User: The target is a transcriptional regulator from Chromatiaceae, perhaps only one domain of it, and the binder is a nanobody. Residues are numbered sequentially along each chain.

Target sequence: MNRTAVIRVERGRDAALSDLRARFLMAWKTGNYQGEVFVFESPKALFQVLTPERWELIECLHGVGALDAAALAAALRREGQYVDADCQALLEAGLIERDGVGRWCVPFAEIRADFALRGAA

Starting nanobody, the first baseline: QVQLVESGGGSAQPGGSLRLSCAVSGSDSKILGGGWFRQAPGKQRELVARIIVGTGETNYADSVKGRFTISRDNGWNTVYLQSNSLKPEDSAVYYCNVGSEGGKPGRISGYWGQGTQVTVSS

This is the structural model for those sequences.
Amino acid sequence: MNRTAVIRVERGRDAALSDLRARFLMAWKTGNYQGEVFVFESPKALFQVLTPERWELIECLHGVGALDAAALAAALRREGQYVDADCQALLEAGLIERDGVGRWCVPFAEIRADFALRGAA
Amino acid sequence: QVQLVESGGGSAQPGGSLRLSCAVSGSDSKILGGGWFRQAPGKQRELVARIIVGTGETNYADSVKGRFTISRDNGWNTVYLQSNSLKPEDSAVYYCNVGSEGGKPGRISGYWGQGTQVTVSS
Repeated sequence: MNRTAVIRVERGRDAALSDLRARFLMAWKTGNYQGEVFVFESPKALFQVLTPERWELIECLHGVGALDAAALAAALRREGQYVDADCQALLEAGLIERDGVGRWCVPFAEIRADFALRGAA
Repeated sequence: QVQLVESGGGSAQPGGSLRLSCAVSGSDSKILGGGWFRQAPGKQRELVARIIVGTGETNYADSVKGRFTISRDNGWNTVYLQSNSLKPEDSAVYYCNVGSEGGKPGRISGYWGQGTQVTVSS
């Protein structure tokens, strides 16, 4: 099963999640529901979770496949304790998971992020 | 993260019955509902039945109305599909699907099982 992730940035995060829940349930009623949608309240909030180092970690796992902690740290040429901290943060955000044997993996075939800076209307 | 395991598939004669089960584990989020989809070779995955948390609202594909019944236990640990009056065209891989909401960042997700084969002899 190919899972997909969409990252969105929405002002008024709680209201945006309520609206997305309603749309997801409606699409799901018709059998047309989509993958997973991650909602951040601002670009600042997004980049606090997805730092450059954490994005490189995701790219590594996505490109190479599932890796245990030692192999991941070696592949990134980073100290293990910092890689472990980044993995835990990404796990809590839901962007990486552990596979059936405990290796880190990216469970999404595609991660799309699409957000805009809008001027005052 | 949510994990789903389907069971109860197998072979049946036309007019027979099978009861499919979907064990739901690892829930760290609010469950929005459960459903069953199926996919025959060369065809797109299609909705068979679903049930929504809270209201208990159900929906069925026209092709299975009156023959199939979706249900769940009180804790949403298992979602069931009672499949009666089976026809050869019901042959497919059946997938359990569960929708959930939660997390930080806020996340709305659909989780899929690995599938269970249903084969109705012609």

The structures, and every verdict on whether a change strengthens, weakens or preserves binding, are computed, not measured. The first mutant combines G34L in CDR1, I51V in CDR2 and R107Y in CDR3. What happens?

Model: Predicted affinity falls, so the baseline stays as it is. In the baseline, the binder's Gly34 and Ile51 only graze target Trp28. Arg107 does more: it lies against target Phe38 and its side chain hydrogen-bonds to the backbone of target Gly94. The mutant has no reliably modelled position on the target, so its new contacts can't be read. Losing Arg107's polar contact may contribute, but the three changes can't be separated.

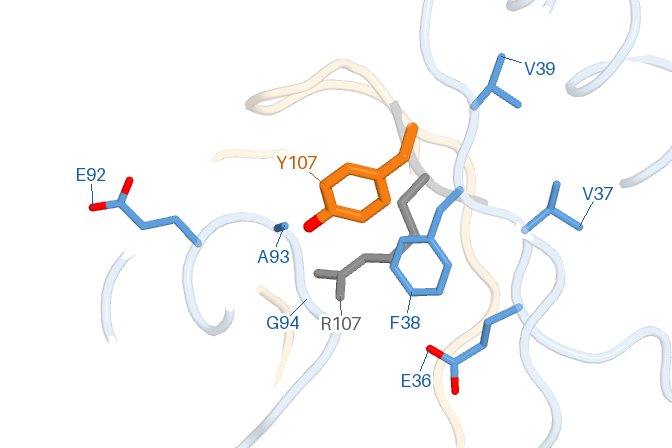
R107Y in close-up, with the old side chain in gray, the new one in orange and target residues Glu36, Phe38, Gly94 and their neighbors in blue. Here and below, any dashes link polar atoms that lie close in one sampled model; the discussion ignores those that don't recur across predictions.

User: Next is a single change late in CDR3, G110E. The glycine there has only slight contact with target Phe24, Gly35 and Glu36. What does a long, acidic side chain do?

Model: The mutant is a better predicted binder, and G110E joins the baseline. Glu110 now lies against target Phe24, Trp28 and Tyr33. In exchange, the binder's Asn97 loses its hydrogen bond to Trp28. A likely reason for the gain is simply that glycine has no side chain to cover these aromatic residues, while glutamate does.

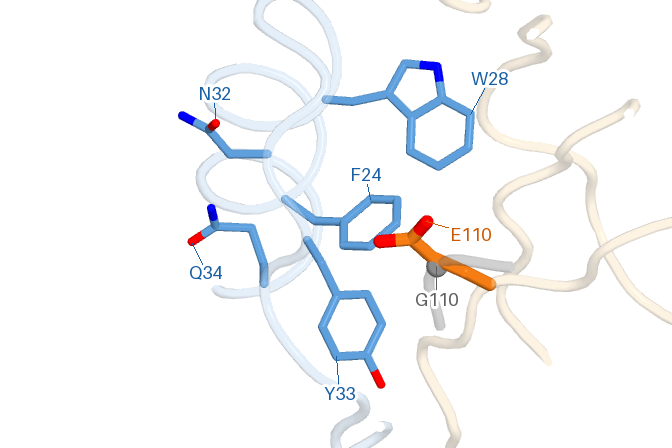
G110E in close-up, beside target residues Phe24, Trp28 and Tyr33.

User: Now L32H, in CDR1. Leu32 sits against target Arg21 and Phe24. Can histidine take over?

Model: The predicted effect is strongly negative, and Leu32 stays. The model finds no dependable placement for the mutant, so there are no new contacts to compare. Histidine is more polar than leucine, which probably suits it less to a place beside Phe24.

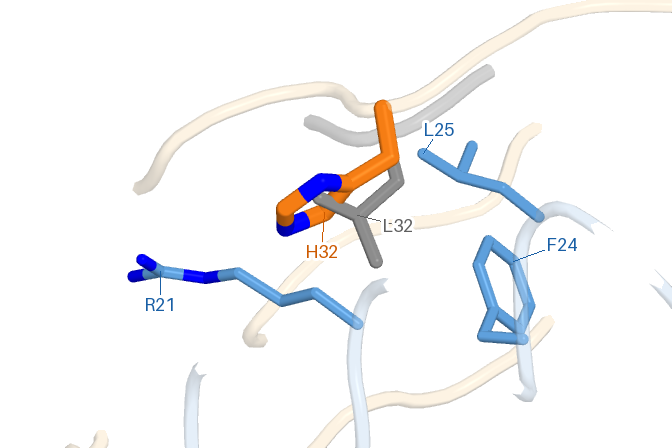
L32H in close-up, with target residues Arg21, Phe24 and Leu25.

User: The next mutant changes two neighboring CDR1 glycines, G33N and G34A. What are they doing beforehand, and how does it fare?

Model: The modelled interface deteriorates, and both glycines are kept. Beforehand, Gly33 makes slight contact with target Trp28, and Gly34 hydrogen-bonds to Trp28 through its own backbone. The mutant's pose is too uncertain to show what replaces this. Added side chains may crowd a close approach to Trp28, though the result doesn't say which change matters more.

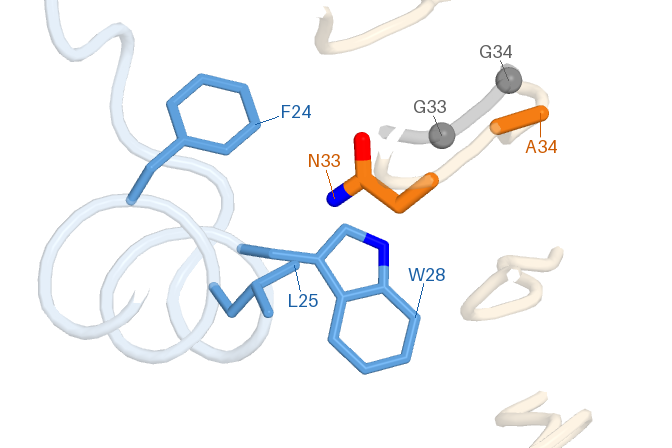
G33N and G34A in close-up, near target residues Phe24, Leu25 and Trp28.

User: Then a pair from different loops: K30I in CDR1 and G106I in CDR3. Lys30 is near target Arg21, and the backbone of Gly106 pairs with the backbone of target Val39. What changes?

Model: Predicted affinity rises, and both changes are carried forward. Ile30 makes no lasting contact with the target, but the like charge facing Arg21 is gone. Ile106 keeps the backbone hydrogen bond with Val39 and adds contact with target Leu17. Elsewhere, the binder's Phe37 loses Gly31, and Ile108 loses Leu17 and Arg21. Less charge repulsion and more greasy contact would both fit the gain, but neither change is tested alone.

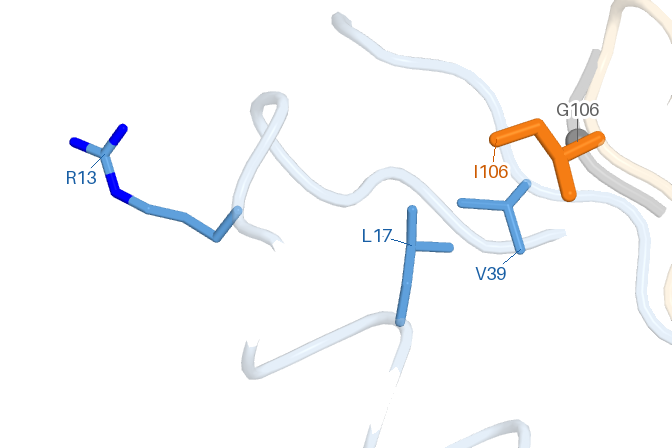
G106I in close-up, with target residues Arg13, Leu17 and Val39.

User: The next mutant has three CDR3 changes: K104R, I106G and E110G. Two of them put back the starting glycines. How does it compare with the baseline?

Model: It is a far poorer predicted binder, and none of the three is adopted. In the baseline, Lys104 just brushes target Glu92 and Ala93, Ile106 covers Leu17, and Glu110 both touches and hydrogen-bonds to Trp28. The mutant has no trustworthy pose. Removing two contacting side chains at once is a plausible cause, but the individual shares remain unknown.

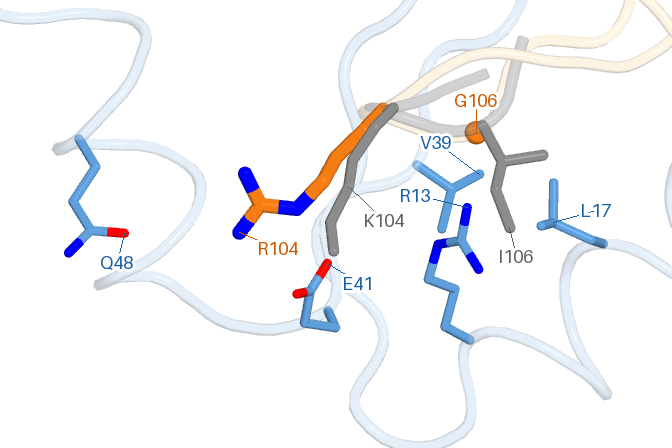
I106G and K104R in close-up, around target residues Leu17, Val39 and Glu41.

User: S109Q is next, in CDR3. Ser109 touches target Glu36 and hydrogen-bonds to it. Glutamine is also polar, but longer. Does it serve as well?

Model: No, the predicted effect is negative, and Ser109 remains. Gln109 still rests against Glu36, but the hydrogen bond is gone. The binder's Ile52 also loses its contact with target Trp28. The lost hydrogen bond is a reasonable, unproven explanation.

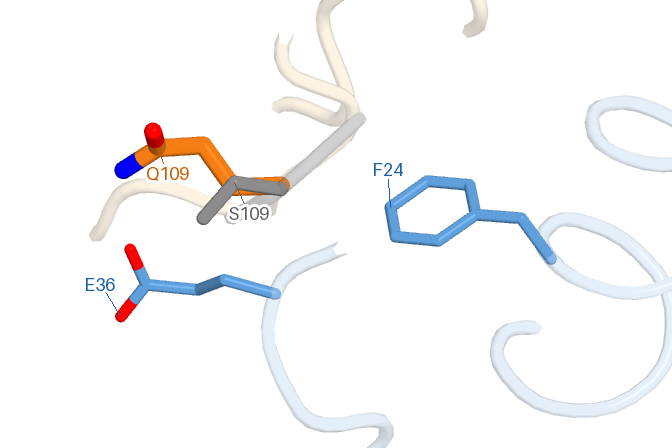
S109Q in close-up, facing target residues Phe24 and Glu36.

User: Back to CDR1 with L32S. In the current baseline, Leu32 touches target Arg21, Phe24 and Leu25. What happens with a small, polar residue?

Model: The mutant is a poorer predicted binder, so Leu32 stays again. Ser32 keeps no lasting contact with the target. The binder's Phe37 regains Gly31, but Ile106 loses Leu17. Serine is probably too small and too polar to replace leucine's greasy contact, which is also consistent with the histidine result.

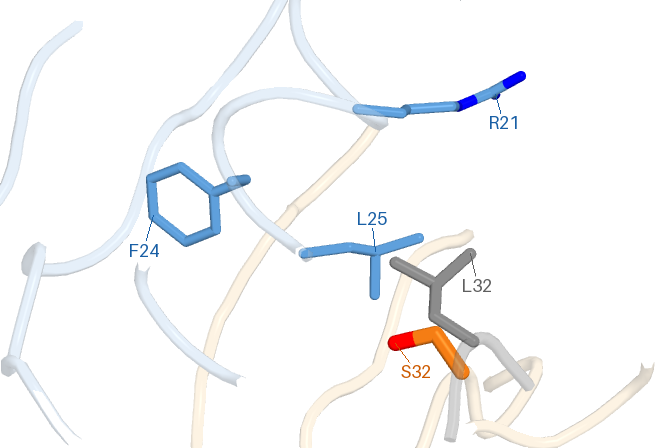
L32S in close-up, with target residues Arg21, Phe24 and Leu25.

User: Next comes E110Q, which keeps nearly the same size but removes the negative charge. Glu110 touches target Trp28 and hydrogen-bonds to it. Does the charge matter?

Model: It seems to: the modelled interface improves, and Gln110 enters the baseline. The listed contacts don't explain why, since Gln110 has the same contact and hydrogen bond with Trp28 as Glu110 had. The plain difference is charge, so a neutral side chain may suit this spot better.

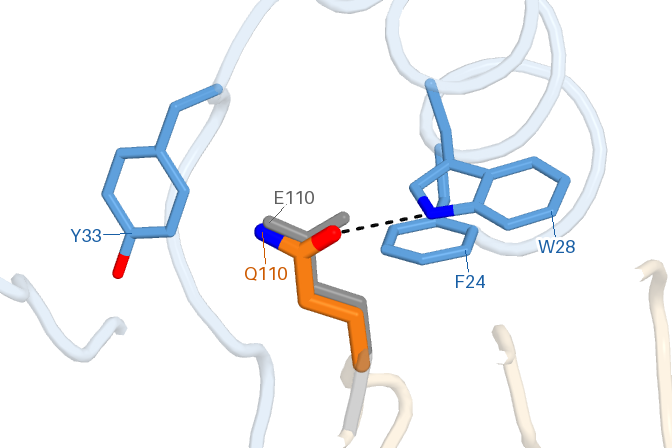
E110Q in close-up, beside target residues Phe24, Trp28 and Tyr33.

User: Now S109A, on the baseline with Gln110. It removes the serine's hydroxyl and adds no bulk. What does the model say?

Model: Predicted affinity falls, and the baseline keeps Ser109. Ala109 still touches target Glu36 but can't hydrogen-bond to it through its side chain. Gln110 gains Phe24, while other binder contacts go: Arg50's hydrogen bond to the backbone of Trp28, Ile52's contact with Lys29 and Glu57's salt bridge with Lys29. As with glutamine, the missing hydrogen bond to Glu36 may be part of the cost.

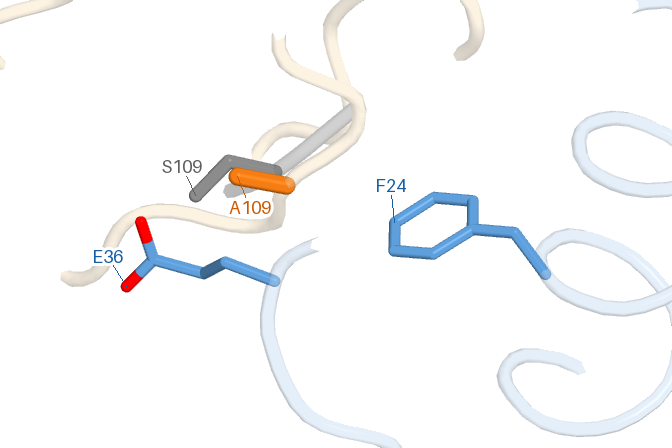
S109A in close-up, with target residues Phe24 and Glu36.

User: The next change is I108L, in the middle of CDR3's contact with the target. Ile108 touches target Leu20 and Phe24, and its backbone pairs with that of Val37. Are these two greasy residues interchangeable here?

Model: Apparently not: the predicted effect is negative, and Ile108 stays. Leu108 keeps the backbone pairing with Val37 and the contact with Leu20, but trades Phe24 for Ala16 and Val39. Gln110 gains Phe24, while the binder's Arg50, Ile52 and Glu57 lose the same contacts as in the S109A mutant. The two side chains are equally greasy but branch differently, so shape is the likelier issue.

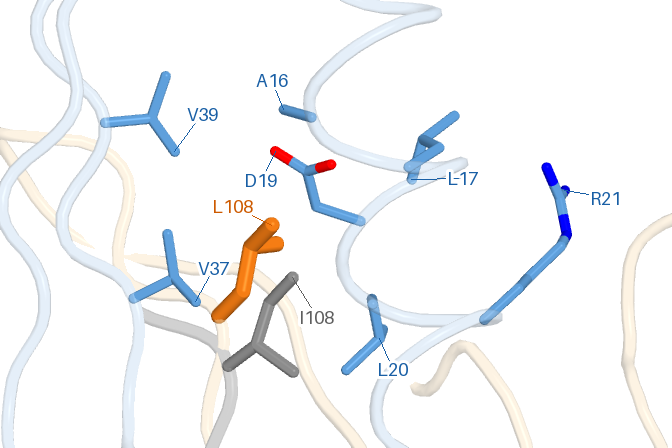
I108L in close-up, among target residues Leu20, Val37 and Val39.

User: The next mutant combines R50N in CDR2 with G99A and S109A in CDR3. Arg50 lies against target Trp28 and Lys29, and Gly99 lightly meets Phe24 and Trp28. How does the trio do?

Model: It is a far better predicted binder, and all three changes are carried forward. Asn50 still touches Trp28 and Lys29, and its side chain hydrogen-bonds to the backbone of Lys29. Ala99 now rests against Trp28, and Ala109 keeps its contact with Glu36 without the hydrogen bond. Some binder contacts disappear: Leu32 with Phe24, Ile52 with Lys29, and Pro105 with Phe38. S109A alone lowers predicted affinity on this same baseline, so the gain probably depends on R50N, G99A or the combination.

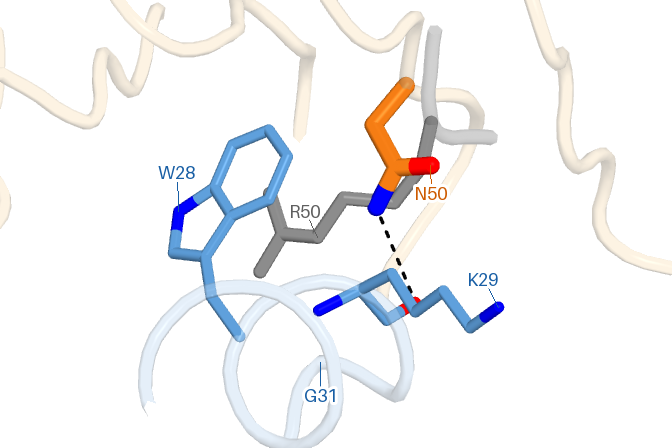
R50N in close-up, with target residues Trp28, Lys29 and Gly31.

User: Then A99V, one step bulkier in CDR3. Ala99 touches target Trp28. Does more side chain bring more benefit?

Model: No, predicted affinity falls sharply, and Ala99 stays. Yet Val99 reaches Phe24 and Leu25 as well as Trp28. The binder's Leu47 gains Thr30, Glu57 touches Lys29, and Asn59 hydrogen-bonds to the backbone of Lys29, while Glu101 loses Leu17. These contacts don't explain the large drop. Valine may be too bulky here, but that is only a guess from size.

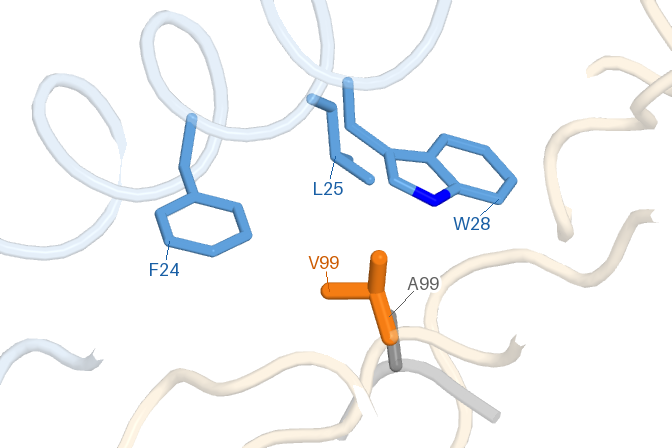
A99V in close-up, with target residues Phe24, Leu25 and Trp28.

User: R107L is next, in CDR3. In the current baseline, Arg107 forms salt bridges with target Glu36 and Glu97 and touches Phe38, although target Arg3 is also near. Can a greasy side chain do the job?

Model: The modelled interface deteriorates badly, and Arg107 is retained. Leu107 still touches Glu36 and Phe38, but both salt bridges are gone. Gln110 gains Tyr33, and the binder's Glu101 loses Leu17. The loss of positive charge between two acidic residues is the likely cause.

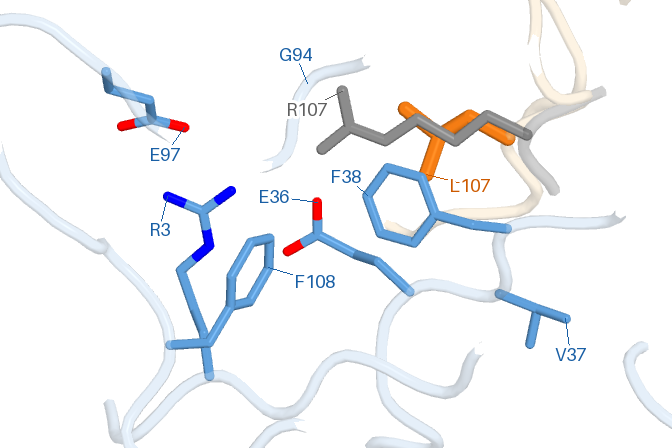
R107L in close-up, with target residues Arg3, Glu36, Phe38 and Glu97.

User: The next mutant pairs G33L in CDR1 with R107K in CDR3, so position 107 keeps its charge. Is that enough?

Model: It is not: the mutant is a far poorer predicted binder, and neither change is kept. Lys107 keeps the salt bridge with target Glu36 and the contact with Phe38, but loses the salt bridge with Glu97. Leu33 gains Leu25 and Lys29, and Pro105 gains Phe38. Meanwhile, the binder's Leu32 loses Leu25, Leu47 loses Gly31 and Ile52 loses Trp28. The missing second salt bridge may hurt, but the effect of G33L can't be separated from it.

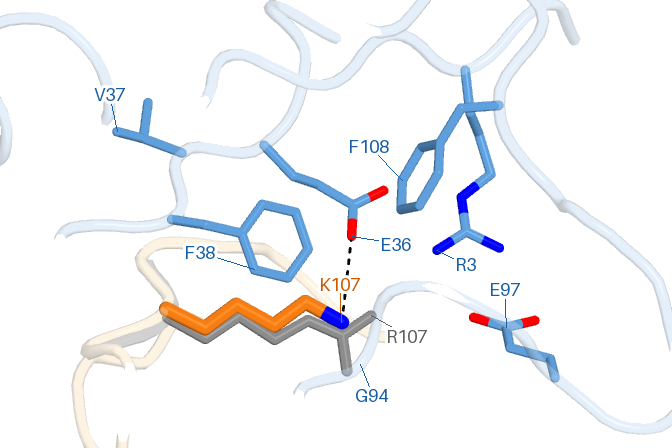
R107K in close-up, with target residues Arg3, Glu36, Phe38 and Glu97.

User: Next, N50R in CDR2 joins K104P and I108L in CDR3. Asn50 hydrogen-bonds to the backbone of target Lys29, Lys104 has no lasting contact, and Ile108 touches Leu20 and Phe24. What is the outcome?

Model: The predicted effect is negative, and the baseline is unchanged. Arg50 hydrogen-bonds to the backbones of both Trp28 and Lys29, and Pro104 only grazes Glu92. Leu108 keeps Phe24 and the backbone pairing with Val37, but swaps Leu20 for Arg21 and Val37's side of the site. Ile106 gains Val39, while the binder's Leu32 loses Arg21, Leu47 loses Gly31 and Glu101 loses Leu17. Arginine's positive charge next to Lys29 may count against it, but the three changes aren't separated.

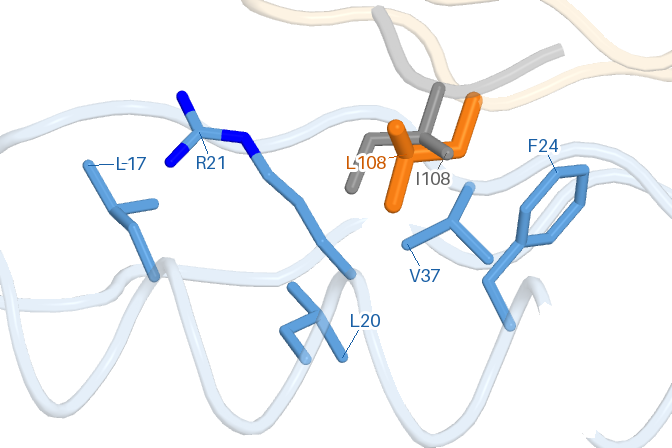
I108L in close-up, with target residues Leu20, Arg21, Phe24 and Val37.

User: Which design is the overall best, then?

Model: It is the mutant that brought in R50N, G99A and S109A. Compared with the start, it carries K30I, R50N, G99A, G106I, S109A and G110Q, and it is a far better predicted binder with a confidently modelled interface.

Final sequence: QVQLVESGGGSAQPGGSLRLSCAVSGSDSIILGGGWFRQAPGKQRELVANIIVGTGETNYADSVKGRFTISRDNGWNTVYLQSNSLKPEDSAVYYCNVASEGGKPIRIAQYWGQGTQVTVSS

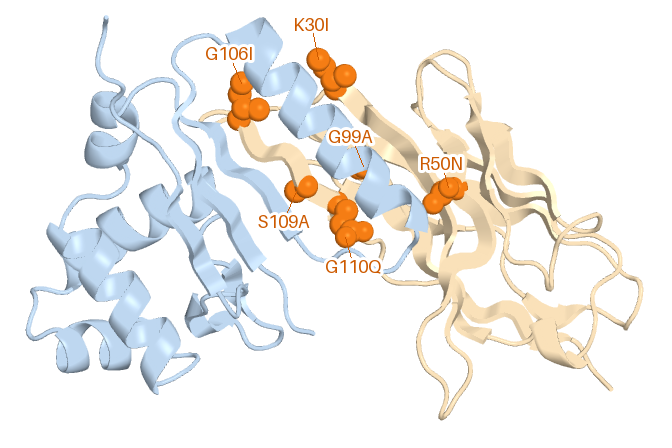
The whole final complex, with the target in pale blue, the binder in pale orange and the side chains that differ from the start as orange spheres.

User: What does this target want from a binder?

Model: The predictions favor a CDR3 that pairs with the target's strand and covers its greasy helix. At 108, they favor isoleucine over leucine, with the backbone pairing to Val37 kept. Isoleucine at 106 can reach Leu17, though its benefit is never isolated. Position 107 wants arginine, which can pair with both Glu36 and Glu97: leucine alone costs a lot, while tyrosine and lysine fail only in company.

Around Trp28, the predictions favor a neutral, polar glutamine at 110, ahead of glutamate, which itself beats glycine. Position 99 suits a small residue: valine is much worse than alanine, though alanine's edge over glycine isn't isolated. Asparagine at 50 looks better than arginine beside Lys29, but only in combinations.

In CDR1, position 32 wants a greasy leucine, not histidine or serine. Glycines 33 and 34 are best left alone, since every mutant that changes them is worse, though always with other changes. Avoiding a positive charge at 30, near Arg21, is sensible but unproven by itself. Position 109 depends on context: serine beats alanine and glutamine in single changes, yet the best design carries alanine. Glu57 and Glu101, which form salt bridges with Lys29 and Arg21, are never changed here, so their value is only inferred.